User: The target is a carrier domain-containing protein from Ruminiclostridium: MNEEIFQRLQKIFFTRFNIDFKSKSTMDYEKHLLGEDWGLKPRDLLVLFIDIESQFGISISEKEIERGNFSSINNLVRIISTETACKIGCGMR
The starting nanobody is: QVQLQESGGGLVQPGGSLRLSCAASGTISISAAMGWYRQAPGKERELVASILSPSITDYAESVEGRFTISRDNVKNTLYLQMNSLKPEDTAMYYCRDMRTDSWGQGTQVTVSS

This is the structural model for those sequences.
């Protein structure tokens, strides 16, 4: 489940930013995407946000954005997992 | 399909300030990814500022430190606070929903003595 999300993020990062996750360590997945280890700019995060919503068919919560959680690979995996589960489960009342 | 409406433009002296507003019409909320663009006569439309969150913003170099993009989620309104205005800031200003690629009709800003 989270493995599939991770693999799709790898593809987005390679396609959009020419970043290969194989050049990264597991410690880098906790680091801020705007930091030196990832080197993204705020505009890159805007592009990433649009791609994630489009490719995963989700709507990322404003709460996650306001709390600053759109910030690291591990956080992106958590956000996508939560929104994908909510999309499936939230329609089941 | 978002219909966007800008307001807050006008005539102001150099060094002055204006606050532009952009609201979605109908029941549709503005998206998390929003931007302000401007177009001066004879020039191409250029990105002025964009926002995803208070900590994820981007500005054109020419306006950095003078303009501030923000959003009020209660009012469902995008803002551009424009300080220390210069004659070269004179343009038609547009808001854009960057997720849906929707544009407003624009509001004129004129900086002149």
């Amino acid at each position: 489940m989270n493995e599939e999300i991770f693999q799709r993020l790898q593809k987005i990062f390679f396609t959009r930013f020419n970043i290969d996750f194989k050049s990264k360590s597991t410690m880098d997945y906790e680091k801020h995407l705007l930091g030196e280890d990832w080197g993204l700019k705020p505009r890159d995060l805007l592009v990433l946000f649009i791609d994630i919503e489009s490719q995963f068919g989700i709507s990322i919560s404003e709460k996650e954005i306001e709390r600053g959680n759109f910030s690291s690979i591990n956080n992106l995996v958590r956000i996508i997992s939560t929104e994908t589960a909510c999309k499936i489960g939230c329609g089941m009342r | 399909q978002v219909q966007l409406q800008e307001s807050g433009g006008g005539l102001v002296q150099p060094g002055g300030s204006l606050r532009l507003s952009c609201a979605a019409s109908g029941t549709i909320s503005i998206s998390a990814a929003m931007g302000w663009y401007r177009q001066a006569p004879g020039k191409e439309r250029e990105l002025v500022a964009s926002i995803l969150s208070p900590s994820i913003t981007d500005y054109a170099e020419s306006v950095e430190g003078r303009f501030t993009i923000s959003r009020d989620n209660v009012k469902n309104t995008l803002y551009l606070q424009m300080n220390s205005l210069k004659p070269e800031d004179t343009a038609m200003y547009y808001c854009r929903d960057m997720r849906t690629d929707s544009w407003g009709q624009g509001t004129q800003v004129t900086v002149s003595s």
Which site is involved?

Model: A largely helical patch of the target, where hydrophobic Pro42, Leu45, Leu46, Phe49, Ile50 and Ile65 lie among charged Arg43, Glu53, Glu62 and Glu66. The starting nanobody, our first reference, has no reliable pose. Numbering is sequential along each chain, not by an antibody scheme. All structures and effects on binding here are computed, not measured.

User: What happens with leucine in place of both the nanobody's Ala33 in CDR1 and Ser50 in CDR2?

Model: The pair is predicted to be neutral. Leu33 rests on the target's Phe49 and Leu50 on its Leu46, but these hydrophobic contacts bring no clear gain, so the reference stays.

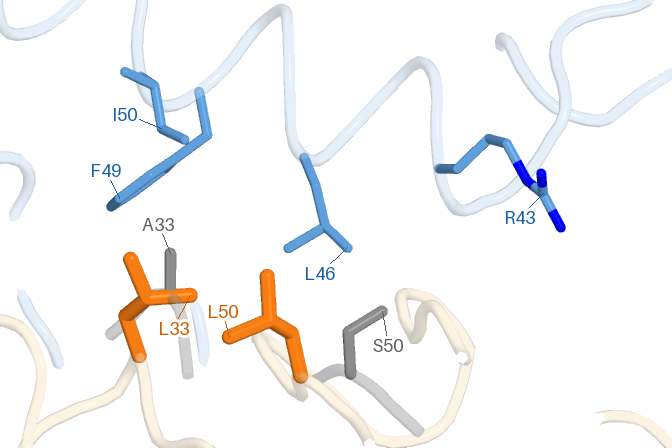
Leucines at 33 and 50 near target Leu46 and Phe49, with old side chains gray, new ones orange and target residues blue. Dashes in these pictures mark polar contacts in a single prediction; only those that persist from model to model count as bonds in the text.

User: And serine in place of Pro54, in CDR2?

Model: This is predicted to improve binding, and it becomes the reference. Ser54 makes no consistent target contact, so contacts do not explain the gain. Removing proline's ring may free the loop's backbone.

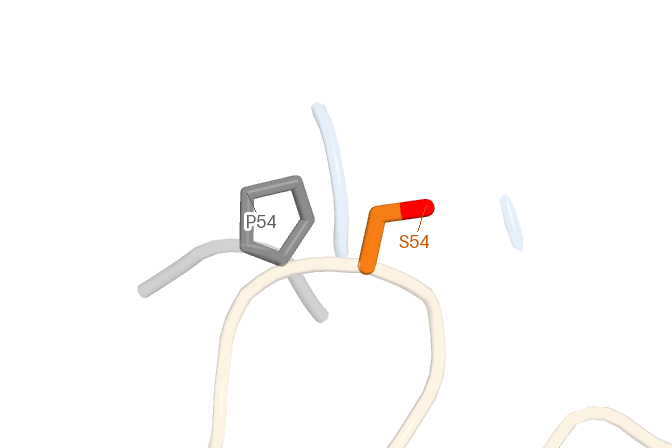
Serine in place of Pro54, with no target residue close enough to draw.

User: Threonine in place of the neighboring Ser55?

Model: That mutation is predicted to impair binding and is dropped. Ser55 only grazes the target's Ile65, and with threonine the pose becomes uncertain. So light a contact hardly accounts for the loss.

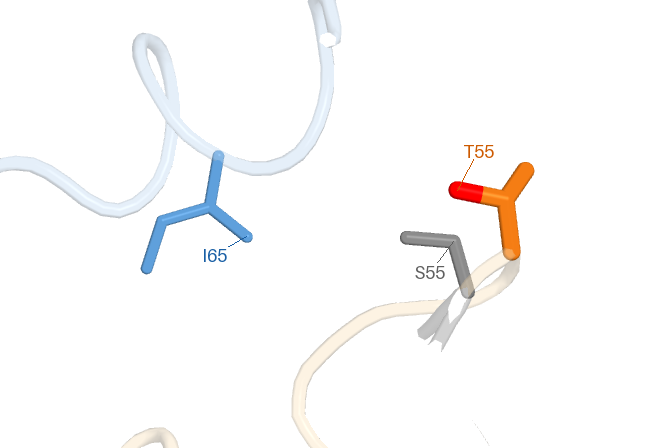
Threonine in place of Ser55, beside target Ile65.

User: Isoleucine in place of Ser50, with tyrosine in place of Asp58, both in CDR2?

Model: Together they are predicted to be strongly deleterious, and neither is kept. In the reference, Ser50 brushes the target's Leu46, while Asp58 lies against its Pro42 and forms a salt bridge with its Arg43. The variant has no dependable pose. Either larger side chain could be responsible.

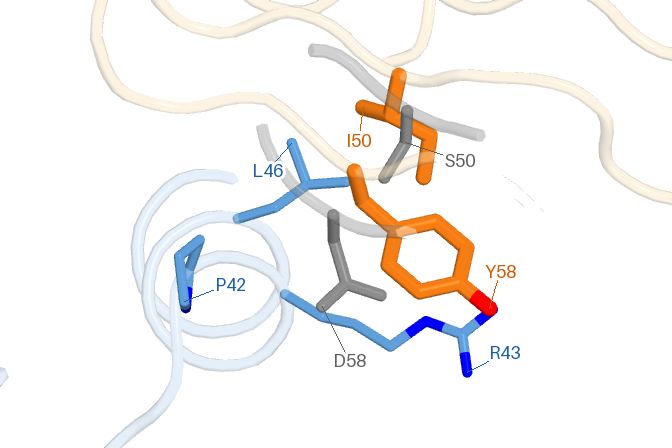
Isoleucine at 50 and tyrosine at 58, with target Pro42, Arg43 and Leu46.

User: What about leucine in place of Ala32, in CDR1?

Model: It is predicted to boost binding and carries forward. Ala32 touches the target's Glu62 and hydrogen-bonds to it through the backbone. Leucine loses that bond but keeps the contact and also reaches the target's Phe49, probably helping by covering the aromatic ring. Glu62 meanwhile trades a salt bridge with the nanobody's Arg71 for a hydrogen bond with its Asn73.

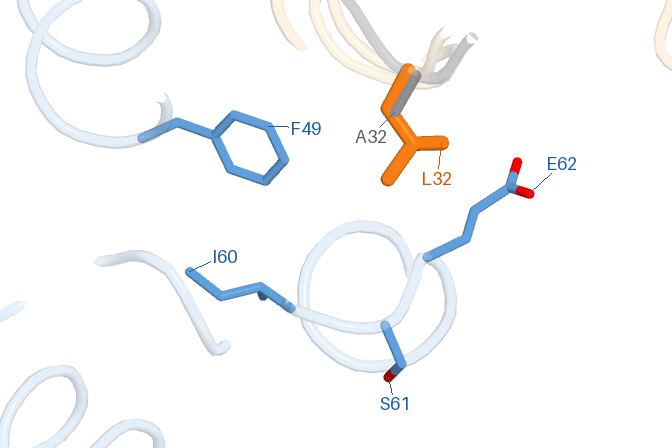
Leucine in place of Ala32, near target Phe49 and Glu62.

User: Glycine in place of Ser53, in CDR2?

Model: Glycine is predicted to be beneficial and joins the reference. Serine hydrogen-bonds to the target's Glu62 and sits against its Ile65, whereas glycine merely skims Ile65. Lost contacts cannot explain a gain, though glycine may allow a better loop shape.

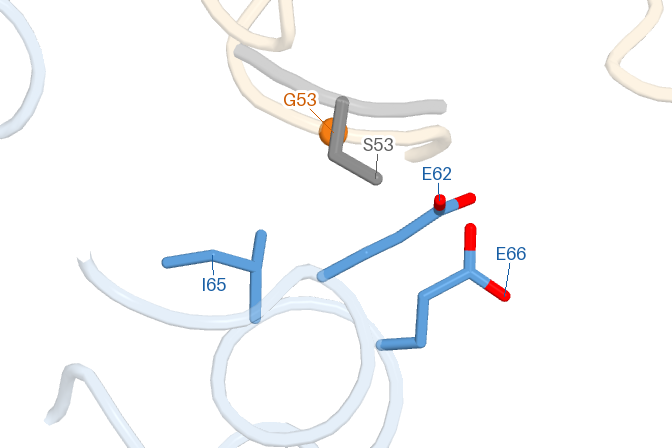
Glycine in place of Ser53, with target Glu62, Ile65 and Glu66.

User: Isoleucine in place of Thr57 in CDR2, plus lysine in place of Arg99 in CDR3?

Model: This step is predicted to improve binding, so both stay. Position 57 hardly touches the target's Pro42 either way. Lysine keeps arginine's salt bridge to the target's Glu53 but gives up contact with its Phe49 and a hydrogen bond to its Ile60 backbone.

Elsewhere, the nanobody's Ala33 shifts from target Phe49 to Ile50, its Leu52 meets target Leu46, and its Ser54 hydrogen-bonds to target Glu62. This resettling may be the benefit, but neither mutation can be credited alone.

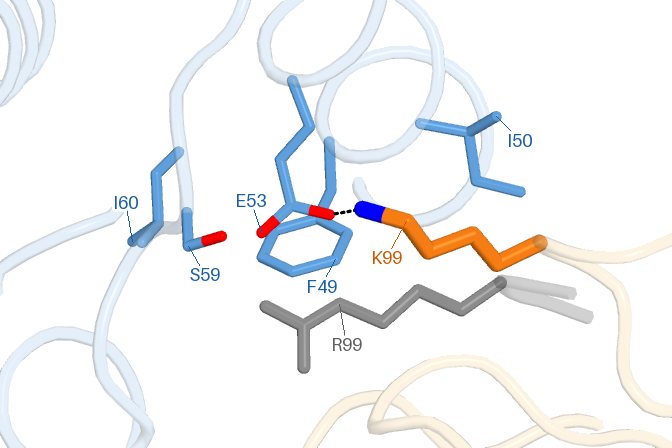
Lysine in place of Arg99, near target Phe49, Glu53 and Ile60.

User: Isoleucine in place of Leu52 and phenylalanine in place of Asp58, within CDR2?

Model: The combination is predicted to diminish binding sharply and is discarded. Like leucine, Ile52 contacts the target's Leu46, Phe49 and Ile65. Phe58 still touches the target's Arg43 but cannot pair with its charge. The nanobody's Ala33 also slips back to target Phe49, and its Ser54 loses the bond to Glu62. Altered shape at either position may shift the fit.

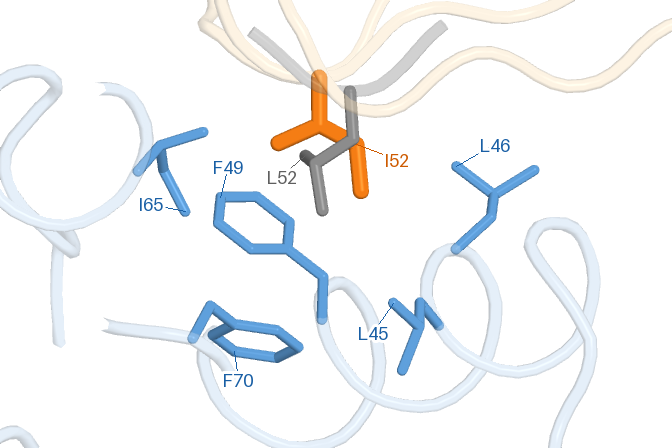
Isoleucine in place of Leu52, among target Leu46, Phe49 and Ile65.

User: Leucine in place of Asp58, with valine in place of Met98 in CDR3?

Model: These are predicted to impair binding severely, leaving the reference unchanged. Asp58's salt bridge to target Arg43 and Met98's contact with target Leu46 give way to an uncertain pose. Leucine has no charge and valine has less reach, but their effects cannot be separated.

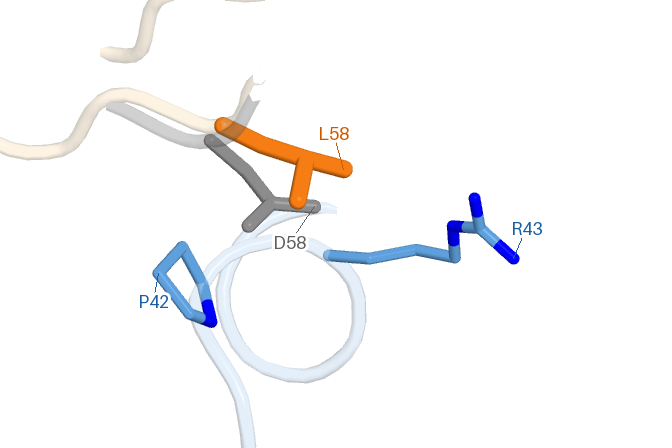
Leucine in place of Asp58, beside target Pro42 and Arg43.

User: Leucine in place of Ile57 and lysine in place of Asp58?

Model: This pair is predicted to be highly deleterious and is set aside, with no reliable pose remaining. Ile57 only brushes the target's Pro42, while lysine would put a positive charge where aspartate pairs with the target's Arg43. Repulsion is plausible, although lysine is not tested alone.

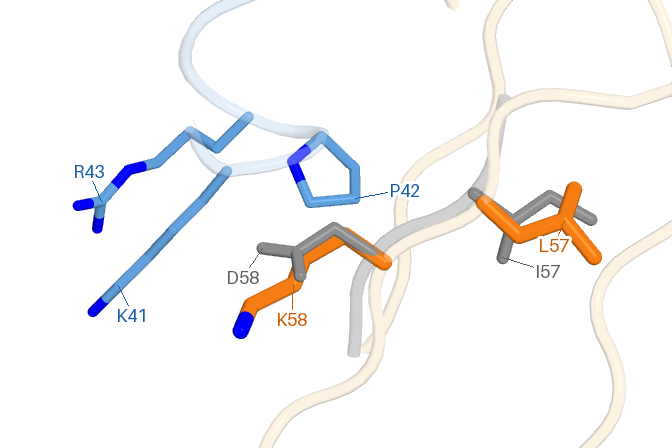
Leucine at 57 and lysine at 58, near target Lys41, Pro42 and Arg43.

User: Asparagine in place of Lys99?

Model: On its own, it is predicted to diminish binding greatly, so lysine stays. The salt bridge to the target's Glu53 becomes a hydrogen bond, and the nanobody's Ser54 loses its bond to target Glu62. Since arginine also makes the bridge, a long, positive side chain seems to be what suits this position.

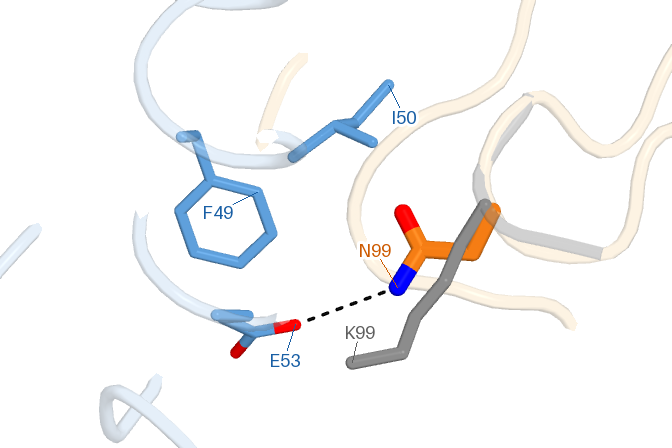
Asparagine in place of Lys99, with target Phe49, Ile50 and Glu53.

User: Glycine in place of Asp58?

Model: The change is predicted to be neutral, and the reference keeps aspartate. Glycine loses the salt bridge to target Arg43 and only skims Pro42, while the nanobody's Ser50 and Ile56 gain contacts with target Leu46 and Phe70, respectively. The bridge therefore looks dispensable. The earlier losses involving position 58 may reflect bulk, or the accompanying mutations.

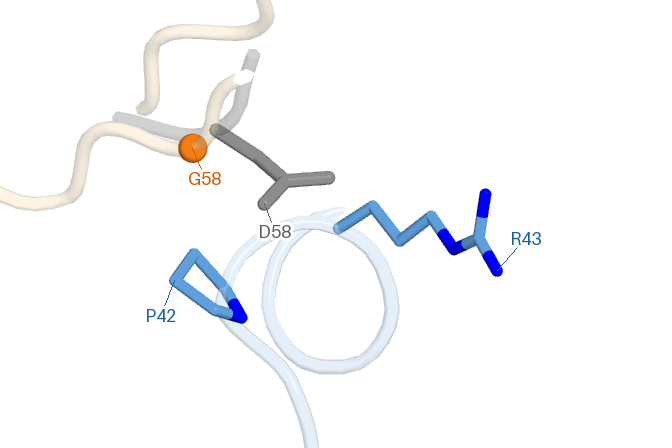
Glycine in place of Asp58, beside target Pro42 and Arg43.

User: What does threonine in place of Ser55 do in the present reference?

Model: Here it is predicted to be neutral, and serine remains. Ser55 now hydrogen-bonds to the target's Glu66, whereas threonine lightly touches Glu66 and Ile65. The same mutation is predicted to impair binding in the earlier reference, so its effect seems to depend on the surrounding residues.

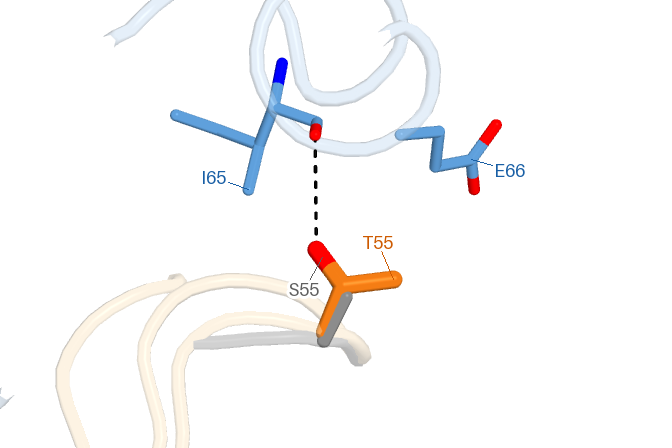
Threonine in place of Ser55, near target Ile65 and Glu66.

User: Arginine in place of Leu52, with glycine in place of Ser54?

Model: They are predicted to impair binding heavily and are not retained. Leu52 nestles among the target's Leu46, Phe49 and Ile65, and Ser54 hydrogen-bonds to its Glu62 and, through the backbone, Glu66. The variant has no trustworthy pose. Burying a charge in that hydrophobic cluster is probably costly, though losing serine's hydroxyl may contribute.

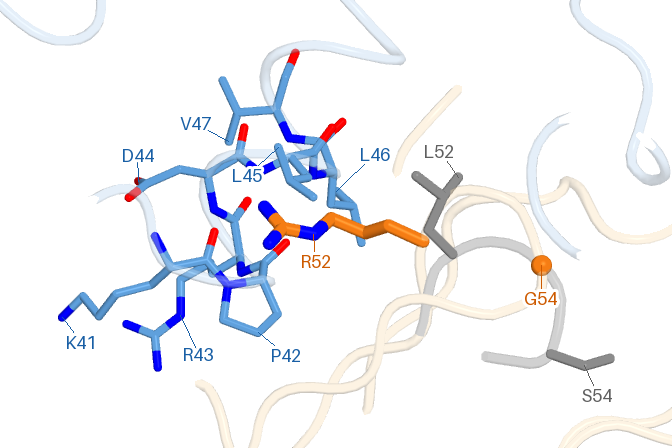
Arginine at 52 and glycine at 54, laid onto the earlier design's pose, with target residues Lys41 through Val47.

User: Asparagine in place of both Ser54 and Lys99?

Model: The double mutation is predicted to be strongly deleterious, so the reference holds. Asn54 only grazes the target's Glu62 and Glu66, losing both hydrogen bonds, and Asn99 again reduces the salt bridge with target Glu53 to a hydrogen bond. Asn99 alone gives a large predicted loss, so Asn54's share is unclear.

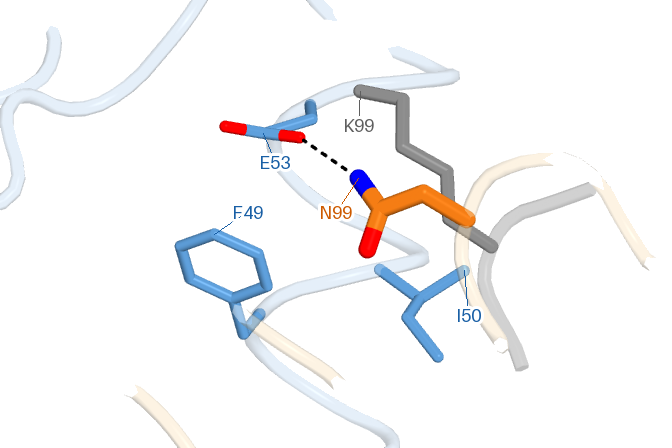
Asparagine in place of Lys99, near target Phe49, Ile50 and Glu53.

User: Lysine in place of Ser54, and glutamate in place of Met98?

Model: This step is predicted to boost binding, and both enter the reference. Lys54 loses serine's bond to target Glu62 but keeps the backbone bond to Glu66 and lies against that acidic residue. Glu98 retains methionine's contact with target Leu46 and adds a salt bridge to Arg43.

Arg43 in turn loses its bridge to the nanobody's Asp58, gains a hydrogen bond from framework Tyr37, and comes near the like-charged Arg96 of CDR3. Both mutations plausibly complement local target charges, but neither is isolated.

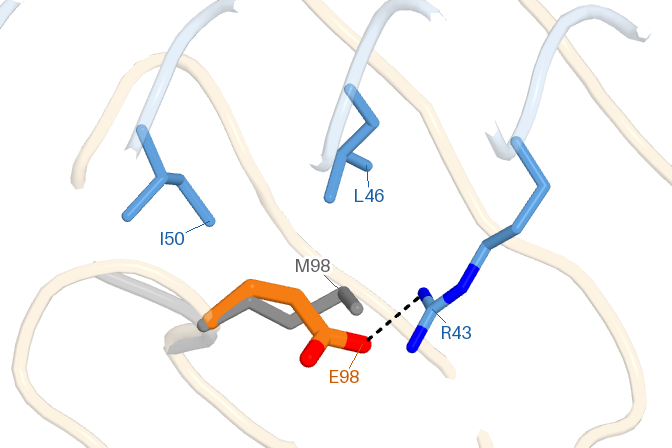
Glutamate in place of Met98, with target Arg43, Leu46 and Ile50.

User: Which design is best overall, and what does this target want?

Model: The best carries Leu32, Gly53, Lys54, Ile57, Glu98 and Lys99: QVQLQESGGGLVQPGGSLRLSCAASGTISISLAMGWYRQAPGKERELVASILGKSIIDYAESVEGRFTISRDNVKNTLYLQMNSLKPEDTAMYYCRDEKTDSWGQGTQVTVSS

Its modelled interface is confident, and it is predicted to improve binding greatly over the start.

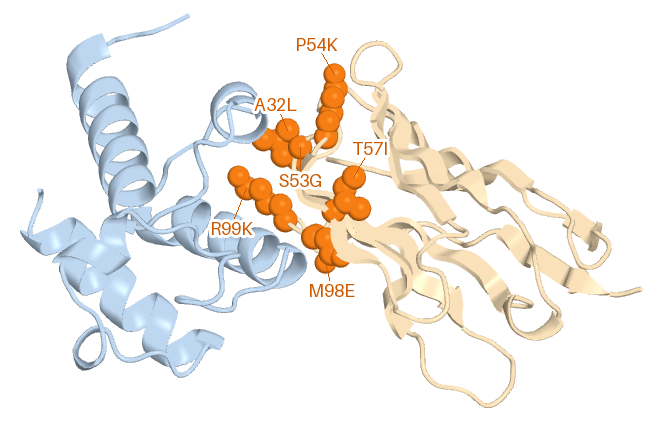
The whole final complex, target pale blue and nanobody pale orange, with side chains that differ from the start as orange spheres.

The predictions favor a hydrophobic center. Nanobody Leu32 covers target Phe49, Ala33 meets Leu46 and Ile50, Leu52 sits among Leu46, Phe49 and Ile65, and Ile56 contacts Pro42, Leu45 and Ile65.

Around it, they favor complementary polar groups: a long, positive side chain at nanobody position 99 for target Glu53, and hydrogen bonds from Ser55 and the backbone of 54 to target Glu66, and from Asn73 to target Glu62. Glutamate at 98 suits target Arg43, though its support comes from a paired mutation. Glycine is preferred to serine at 53, and either aspartate or glycine serves at 58.

They argue against asparagine at 99 and, in the starting background, proline at 54. Bulky or positive residues at 58 and replacements for Leu52 also look risky, although that evidence comes only from double mutations.